Stepwise mutation of a nanobody against an Entotheonella acetyltransferase

Target acetyltransferase sequence: MGEGVWIRKHAIIGTNVAIGHYTHIGKKAEIGDTVADLYGVSIGDWSSIGKHTTIGFNVLVGHYTTVRKKVRIGNLVTIGDYVYIGKKAEICDGTVIPDYSVIPPNTKVGCP

Starting nanobody (VHH) sequence: QVKLQESGGGLVQPGGSLRLSCASSVPVSSFEEVGWYRQAPGKQRELVAGIVIYGRIFYADSVKGRFTISRDDAKNTVFLQMNSLTTEDTAVYYCNAEGLPRRDDEDYWGQGTQVTVSS

This is the structural model for those sequences.
């Protein structure tokens, strides 16, 4: 856990999750799983994970990145720096979201 | 208490223009995202345009090149300039704002303003 991390009530953080400095985790967010994993989840500095958002395993989230509420992020996902992911978006397994991307609300990316 | 109030709707002929305004009771800089949605009768509400963090802007494909979103932070107002209107643009237009994650992380909606494009 980095300095100044703020994890809100009822968030579930898995066992192999690294959270950078000054990053906010919203209420009831679910990040990673309880099984130890070499590639867990890494969330950068100055980032934000919205309430009720779920993140699977083997996920990288960059710095200065905002994930809004009720987003579904699958497994094996890479999200860059300065990314904005709108509410209720779905980022499916294996997706790479480049730096500076803007994903509108309710958008599905990398989904079959 | 956050309140959003749209104005500027009305009846216009095809090819015409309208400018919508959304006045906010709080500074627009207090939102993570501001934007416009629309809903035509019998259809789902759809995103039209938005301004997100770092000033980045999104448009729906159906309005790209015809509509321009902007904001004036000094006036706590968001605008939608709508040019080259067609009957397909007839809808109720809603202002939407999303709060900062570190504060309330809530969605706010105006009551809507009717835009009718007909000859």
């Amino acid at each position: 856990m980095g300095e100044g991390v703020w994890i809100r009530k009822h968030a579930i953080i898995g066992t192999n999750v690294a959270i950078g400095h000054y990053t906010h985790i919203g209420k009831k967010a679910e990040i990673g799983d309880t099984v130890a994993d070499l590639y867990g989840v890494s969330i950068g500095d100055w980032s934000s994970i919205g309430k009720h958002t779920t993140i699977g395993f083997n996920v990288l989230v960059g710095h200065y990145t905002t994930v809004r509420k009720k987003v579904r992020i699958g497994n094996l996902v890479t999200i860059g720096d300065y990314v904005y992911i709108g509410k209720k978006a779905e980022i499916c397994d294996g997706t790479v979201i480049p730096d500076y991307s803007v994903i509108p609300p309710n958008t599905k990316v990398g989904c079959p | 208490q956050v309140k959003l109030q749209e104005s500027g709707g009305g009846l216009v002929q095809p090819g015409g223009s309208l400018r919508l305004s959304c006045a906010s009771s709080v500074p627009v800089s207090s939102f993570e995202e501001v934007g416009w949605y629309r809903q035509a009768p019998g259809k789902q509400r759809e995103l039209v345009a938005g301004i997100v963090i770092y000033g980045r802007i999104f448009y729906a494909d159906s309005v790209k090149g015809r509509f321009t979103i902007s904001r004036d932070d000094a006036k706590n107002t968001v605008f939608l300039q709508m040019n080259s209107l067609t009957t397909e643009d007839t809808a109720v237009y809603y202002c939407n704002a999303e709060g900062l994650p570190r504060r309330d992380d809530e969605d706010y909606w105006g009551q809507g303003t009717q835009v009718t494009v007909s000859s």

The site lay in loops of the target and included a basic patch (K51, R68, K69, K87) and an aromatic and aliphatic surface (Y82, Y84, V102, P104). In the starting complex, the binder's CDR3 faced the first, CDR2 faced the second, and CDR1 touched both. Residues are numbered sequentially along each chain, not by an antibody scheme. All structures and binding effects described here were computed, and none was measured. At each step, a script mutated the best design so far, termed the parent.

Step 1. For binding to the target, N96T+D105G was predicted to be neutral. Binder N96 had only grazed target K87, and T96 made no stable contact. In CDR3, G105 lost the aspartate's salt bridges to target R68 and K69 but kept the hydrogen bond from its backbone to K69. Binder E32 gained a salt bridge to R68, which may have compensated. The parent was retained.

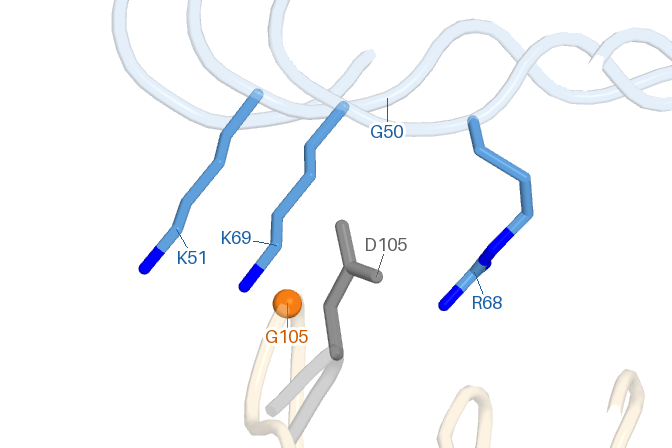
D105G beside target G50, K51, R68 and K69, with the old side chain in gray, the new one in orange and target residues in blue. The close-ups each come from a single predicted structure, whose polar contacts are dashed; the discussion ignores those that don't recur across predictions.

Step 2. Under the D105S variant, the modelled interaction was disfavoured, and the mutation was discarded. Serine kept the backbone hydrogen bond and lay against target K69, but formed neither salt bridge. The missing charge probably contributed, although it cannot be the whole explanation, since glycine had been tolerated here alongside N96T.

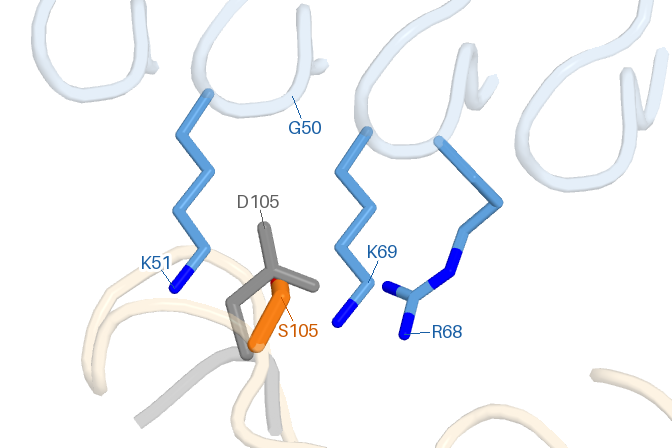
D105S beside target G50, K51, R68 and K69.

Step 3. The D107Q mutation compromised predicted affinity and was not kept. In CDR3, D107 had formed salt bridges with both K69 and K87 of the target, whereas glutamine offered only a hydrogen bond to K87. A neutral amide was presumably a poor substitute for a carboxylate between lysines.

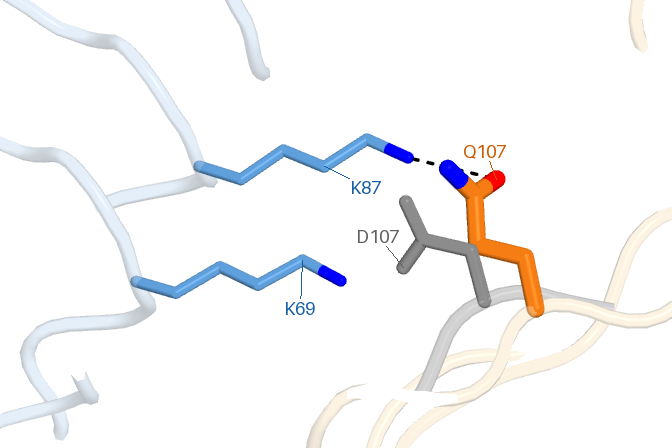
D107Q with target K69 and K87.

Step 4. Relative to the parent, D105R was computed to disfavour complex formation strongly, and it was rejected. The variant could not be placed reliably on the target, so its contacts were unknown. Repulsion was a plausible cause, because a cation had replaced the aspartate that paired with target R68 and K69.

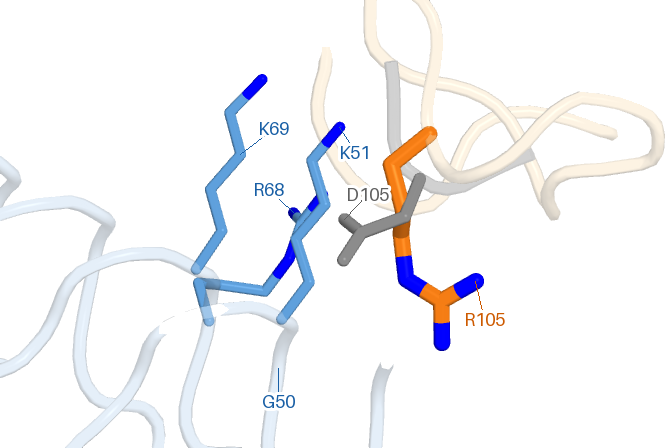
D105R with target G50, K51, R68 and K69.

Step 5. The E106P variant, set against the parent, was expected to bind about equally well and was not adopted. Binder E106 had formed a salt bridge with target K51, while proline merely brushed target K69. The backbone of binder D104 gained a hydrogen bond to K51, suggesting that CDR3 could make up for this particular acid.

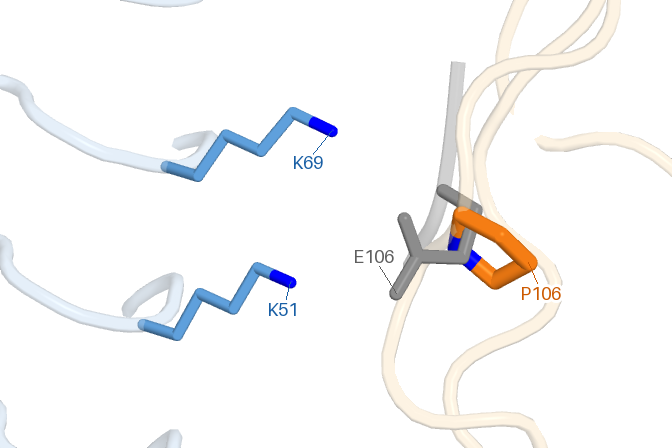
E106P near target K51 and K69.

Step 6. In the predictions, F58W appeared to compromise binding severely, and the parent stood. F58, in CDR2, had rested against target P104. No dependable binding geometry emerged for tryptophan, so the idea that its larger ring did not fit remained an inference.

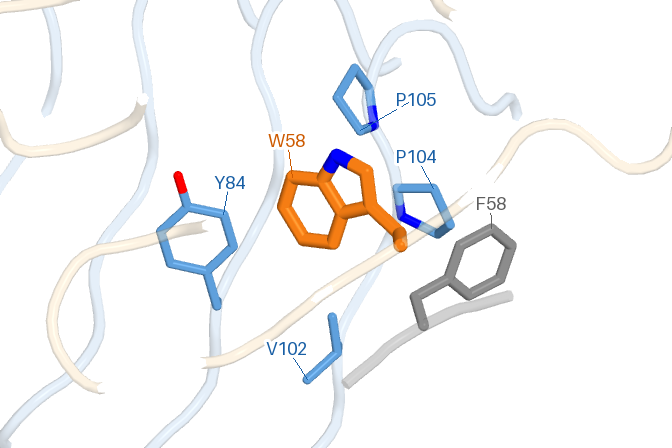
F58W with target Y84, V102, P104 and P105.

Step 7. For predicted binding, D107K was detrimental, and it was dropped. The aspartate's salt bridges gave way to a positive charge close to target K69 and K87, and binder F58 lost its contact with target P104. Together with D107Q, this pointed to a preference for negative charge at binder position 107.

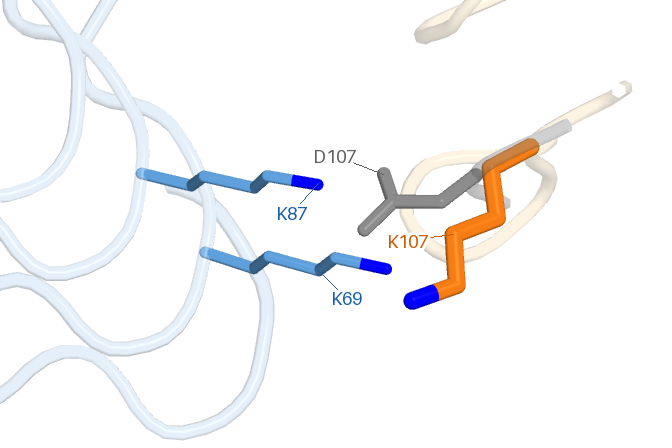
D107K with target K69 and K87.

Step 8. Under the R56S+D105S variant, interaction with the target was predicted to be disfavoured, and neither mutation was kept. In CDR2, R56 had hydrogen-bonded to the backbone of target Y82 and Y100 and leaned on target V102, a span that serine seemed too short to cover. The variant's position was uncertain, however, and since D105S had been unfavourable alone, the cost of R56S was unresolved.

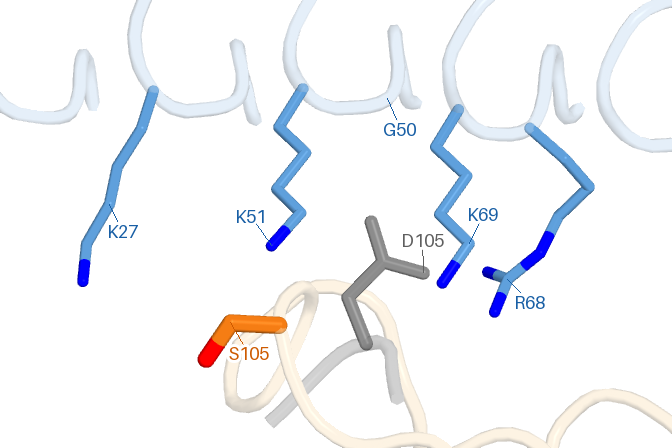
D105S with target K27, G50, K51, R68 and K69.

Step 9. The G55D+D105E mutations boosted predicted affinity, and this variant became the parent. Position 55, in CDR2, made no lasting contact before or after. E105 kept the salt bridge to target R68 and the backbone hydrogen bond to K69. It lost the K69 salt bridge, but packed against target G50, R68 and K69 and hydrogen-bonded to the K51 backbone. Binder D104 also gained salt bridges to target R8 and K27. Glutamate's longer reach offered a plausible explanation, although neither mutation was tested alone.

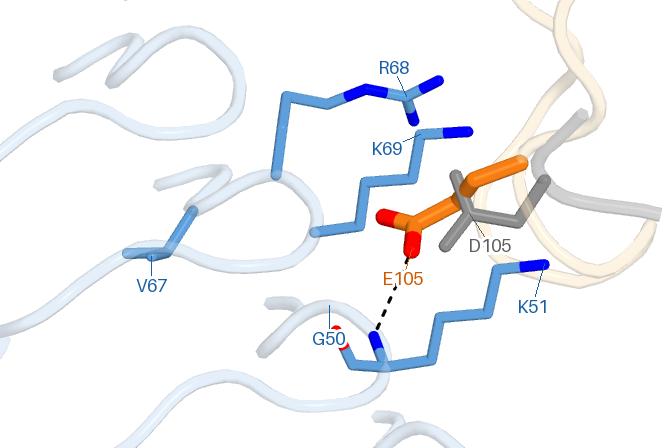
D105E among target G50, K51, V67, R68 and K69.

Step 10. Relative to the new parent, F58Y+E105D seemed to disfavour formation of the modelled complex and was set aside. Tyrosine covered target V102, P104 and P105, just as F58 did in this parent. Binder D105 still paired with target R68 and touched K51, but lost the glutamate's broader packing and its bond to the K51 backbone. The contacts implicated the shorter acid, without excluding a cost from the tyrosine hydroxyl.

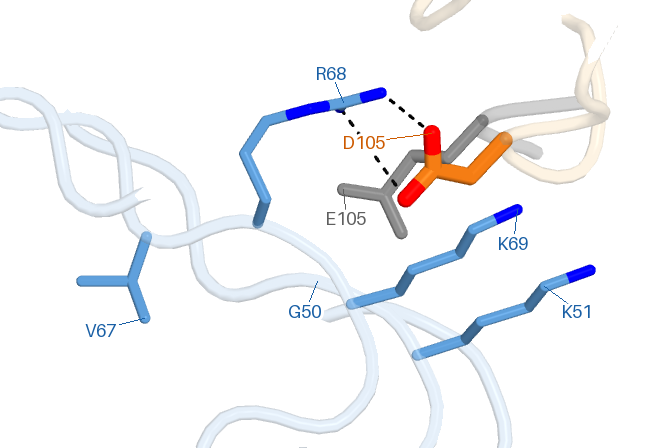
E105D among target G50, K51, V67, R68 and K69.

Step 11. The L100P variant, compared with the parent, was predicted to bind more tightly and was carried forward. Leucine and proline both made only glancing contact with target R68, so the contacts did not explain the gain. Proline restricts the backbone and may have steadied CDR3 in its bound shape.

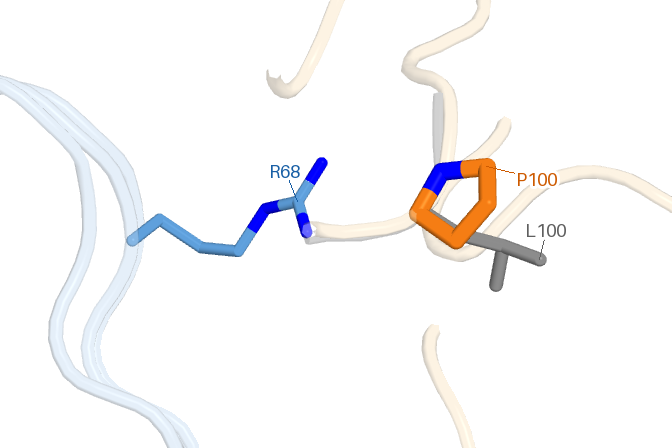
L100P near target R68.

Step 12. By computation, P101D appeared to weaken binding greatly, and it was rejected. In the parent, P101 of CDR3 lay against target H24, whereas aspartate found no stable partner. Nearby, binder G99 lost its backbone hydrogen bond to target R68, and binder R102 left target W6. A charged group probably suited this packing position poorly and disturbed the adjoining loop.

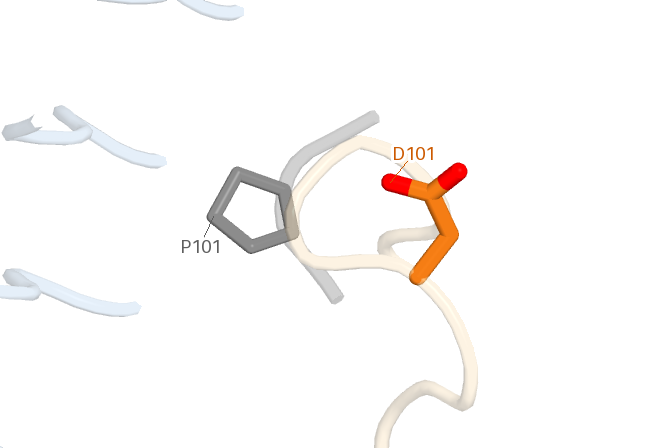
P101D, with the old binder superimposed on the new pose and no target residue near enough to draw.

Step 13. For binding to the target, F58I was predicted to be highly detrimental and was not kept. Isoleucine touched target Y84 in place of V102, P104 and P105, and the nanobody shifted. Binder I53, Y54 and R56 lost their respective contacts with target Y84, Y82 and Y100. Hydrophobicity alone seemed insufficient, and the flat phenyl ring may have held CDR2 in register.

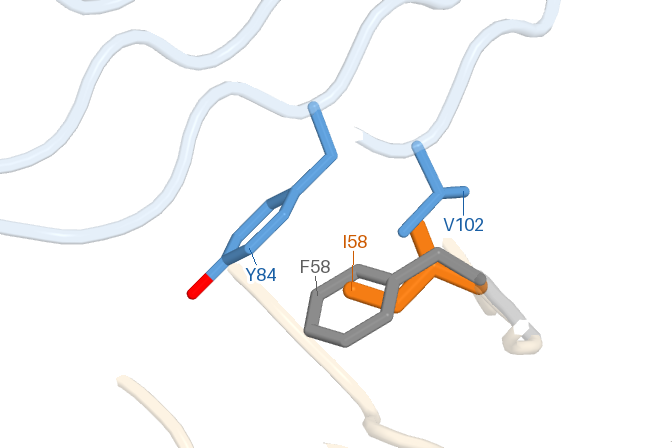
F58I with target Y84 and V102, the old binder superimposed on the new pose.

Step 14. Under the I53Y+E98D variant, the computed interaction was strongly disfavoured, leaving the parent unchanged. In CDR2, I53 had packed against target Y84, but tyrosine made no persistent contact. In CDR3, the shortened acid at 98 kept its salt bridge to target R68 while exchanging K87 for K69. Binder Y54 also lost target Y82. Either the added bulk or the reduced reach could have been responsible.

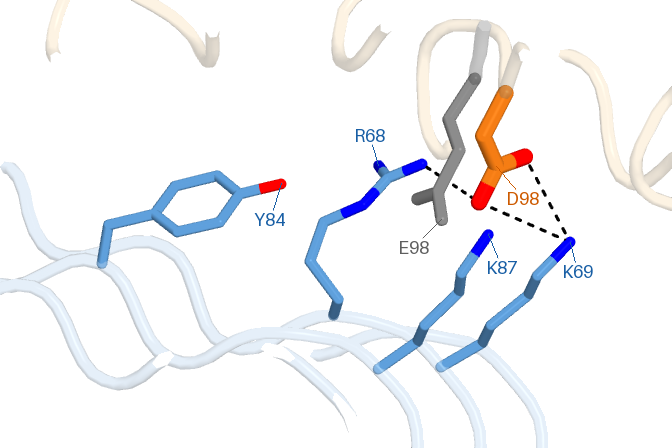
E98D with target R68, K69, Y84 and K87.

Step 15. The P100E mutation lowered predicted affinity and was discarded. Glutamate, like proline, only skimmed target R68 and formed no salt bridge with it, while binder D104 lost its packing against target K27. As with leucine, the result suggested that binder position 100 mattered through loop conformation more than direct contact.

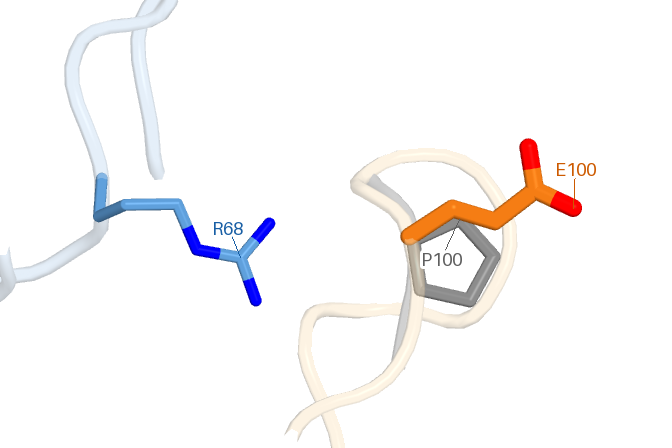
P100E near target R68.

Step 16. Relative to the parent, P100K+E105I was predicted to disfavour complex formation heavily, and both mutations were dropped. Neither new residue held a contact, so the network linking binder E105 to target G50, K51, R68 and K69 disappeared, and binder D104 lost its backbone bond to K51. Removing the proline, removing the acid and adding a cation near the basic patch could each have contributed.

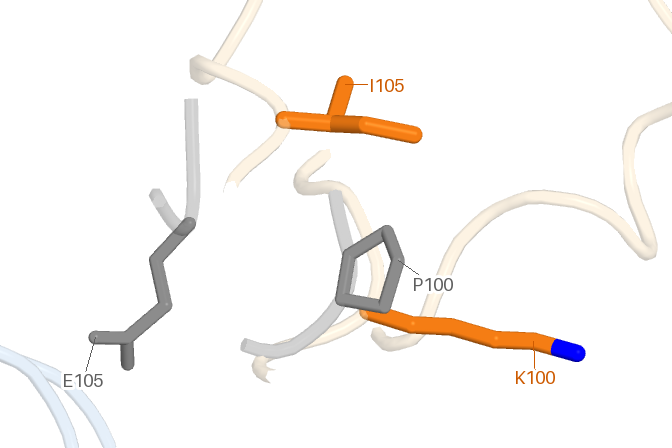
P100K+E105I, with the old binder superimposed on the new pose and no target residue near enough to draw.

Step 17. The P101V variant, set against the parent, was expected to bind more tightly and replaced it. Whereas proline had touched target H24, valine settled against target S48 and G50. Binder R102 took up packing with H24 and binder E105 with target K51, although binder E32 ceased to pack against target R68. A small, branched, nonpolar side chain apparently fitted the surface left open by serine and glycine, where aspartate had not.

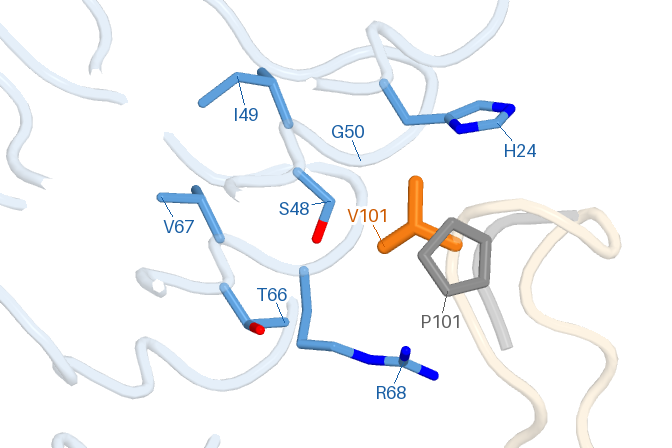
P101V with target H24, S48, I49, G50, T66, V67 and R68.

Step 18. In the modelling, F58N appeared to impair binding severely and was rejected. Asparagine scarcely reached target P104 and P105 and no longer covered V102. A new salt bridge from binder E98 to target K69 did not make up the difference. The small polar amide was probably unable to replace a ring on this nonpolar surface.

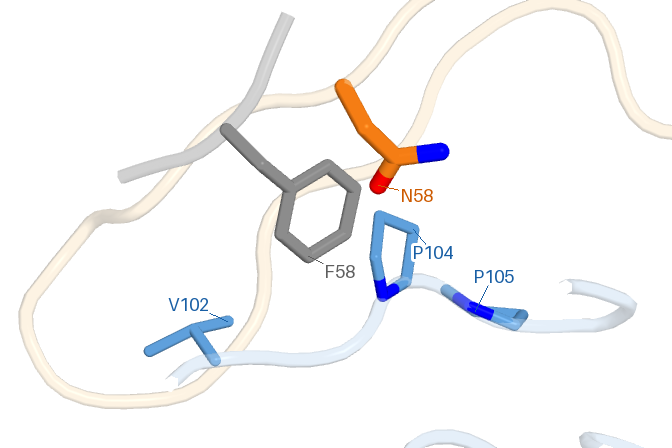
F58N with target V102, P104 and P105.

Step 19. For predicted binding, E32D was neutral, and the parent was retained. Both acids at this CDR1 position formed a salt bridge with target R68, and binder V101 gained a contact with target I49. Side-chain length seemed to matter little here while the charge pair persisted.

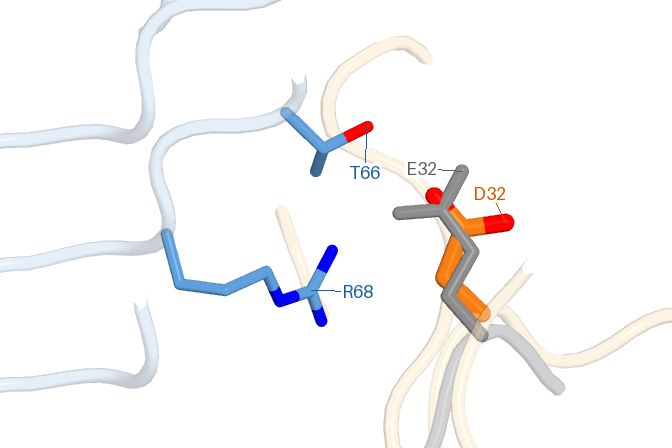
E32D with target T66 and R68.

The best design overall arose at step 17 and carried G55D+L100P+P101V+D105E. It was predicted to be a far better binder than the starting nanobody, and its interface was modelled with confidence.

Final nanobody sequence: QVKLQESGGGLVQPGGSLRLSCASSVPVSSFEEVGWYRQAPGKQRELVAGIVIYDRIFYADSVKGRFTISRDDAKNTVFLQMNSLTTEDTAVYYCNAEGPVRRDEEDYWGQGTQVTVSS

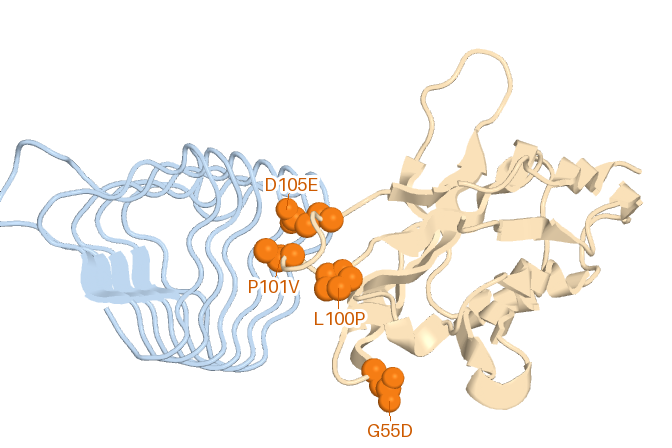
The whole final complex, with the target in pale blue, the binder in pale orange and side chains that differ from the start as orange spheres.

Against the target's basic patch, the predictions favoured well-placed acids. Binder D107 bridged target K69 and K87, binder E98 bridged R68 and K87, and either acid served at binder position 32. Glutamate was the preferred residue at binder position 105, although its advantage over aspartate was seen only alongside other mutations. Binder D104 added a salt bridge to target R8, whereas the acid at 106 was dispensable. Within the same loop, the predictions favoured proline at 100, probably for shape, and a compact nonpolar valine at 101.

On the target's nonpolar surface, the predictions favoured phenylalanine at binder position 58, covering target V102, P104 and P105. Binder E33, V52 and I53 met target Y84, binder Y54 met target Y82, and binder R56 bonded to the target backbone, though none of these five was varied alone. The changes to avoid, on this computed evidence, were a positive charge at binder position 105 or 107, loss of the acid at 107, serine at 105, an acid at 100 or 101, and a larger, aliphatic or small polar replacement for F58.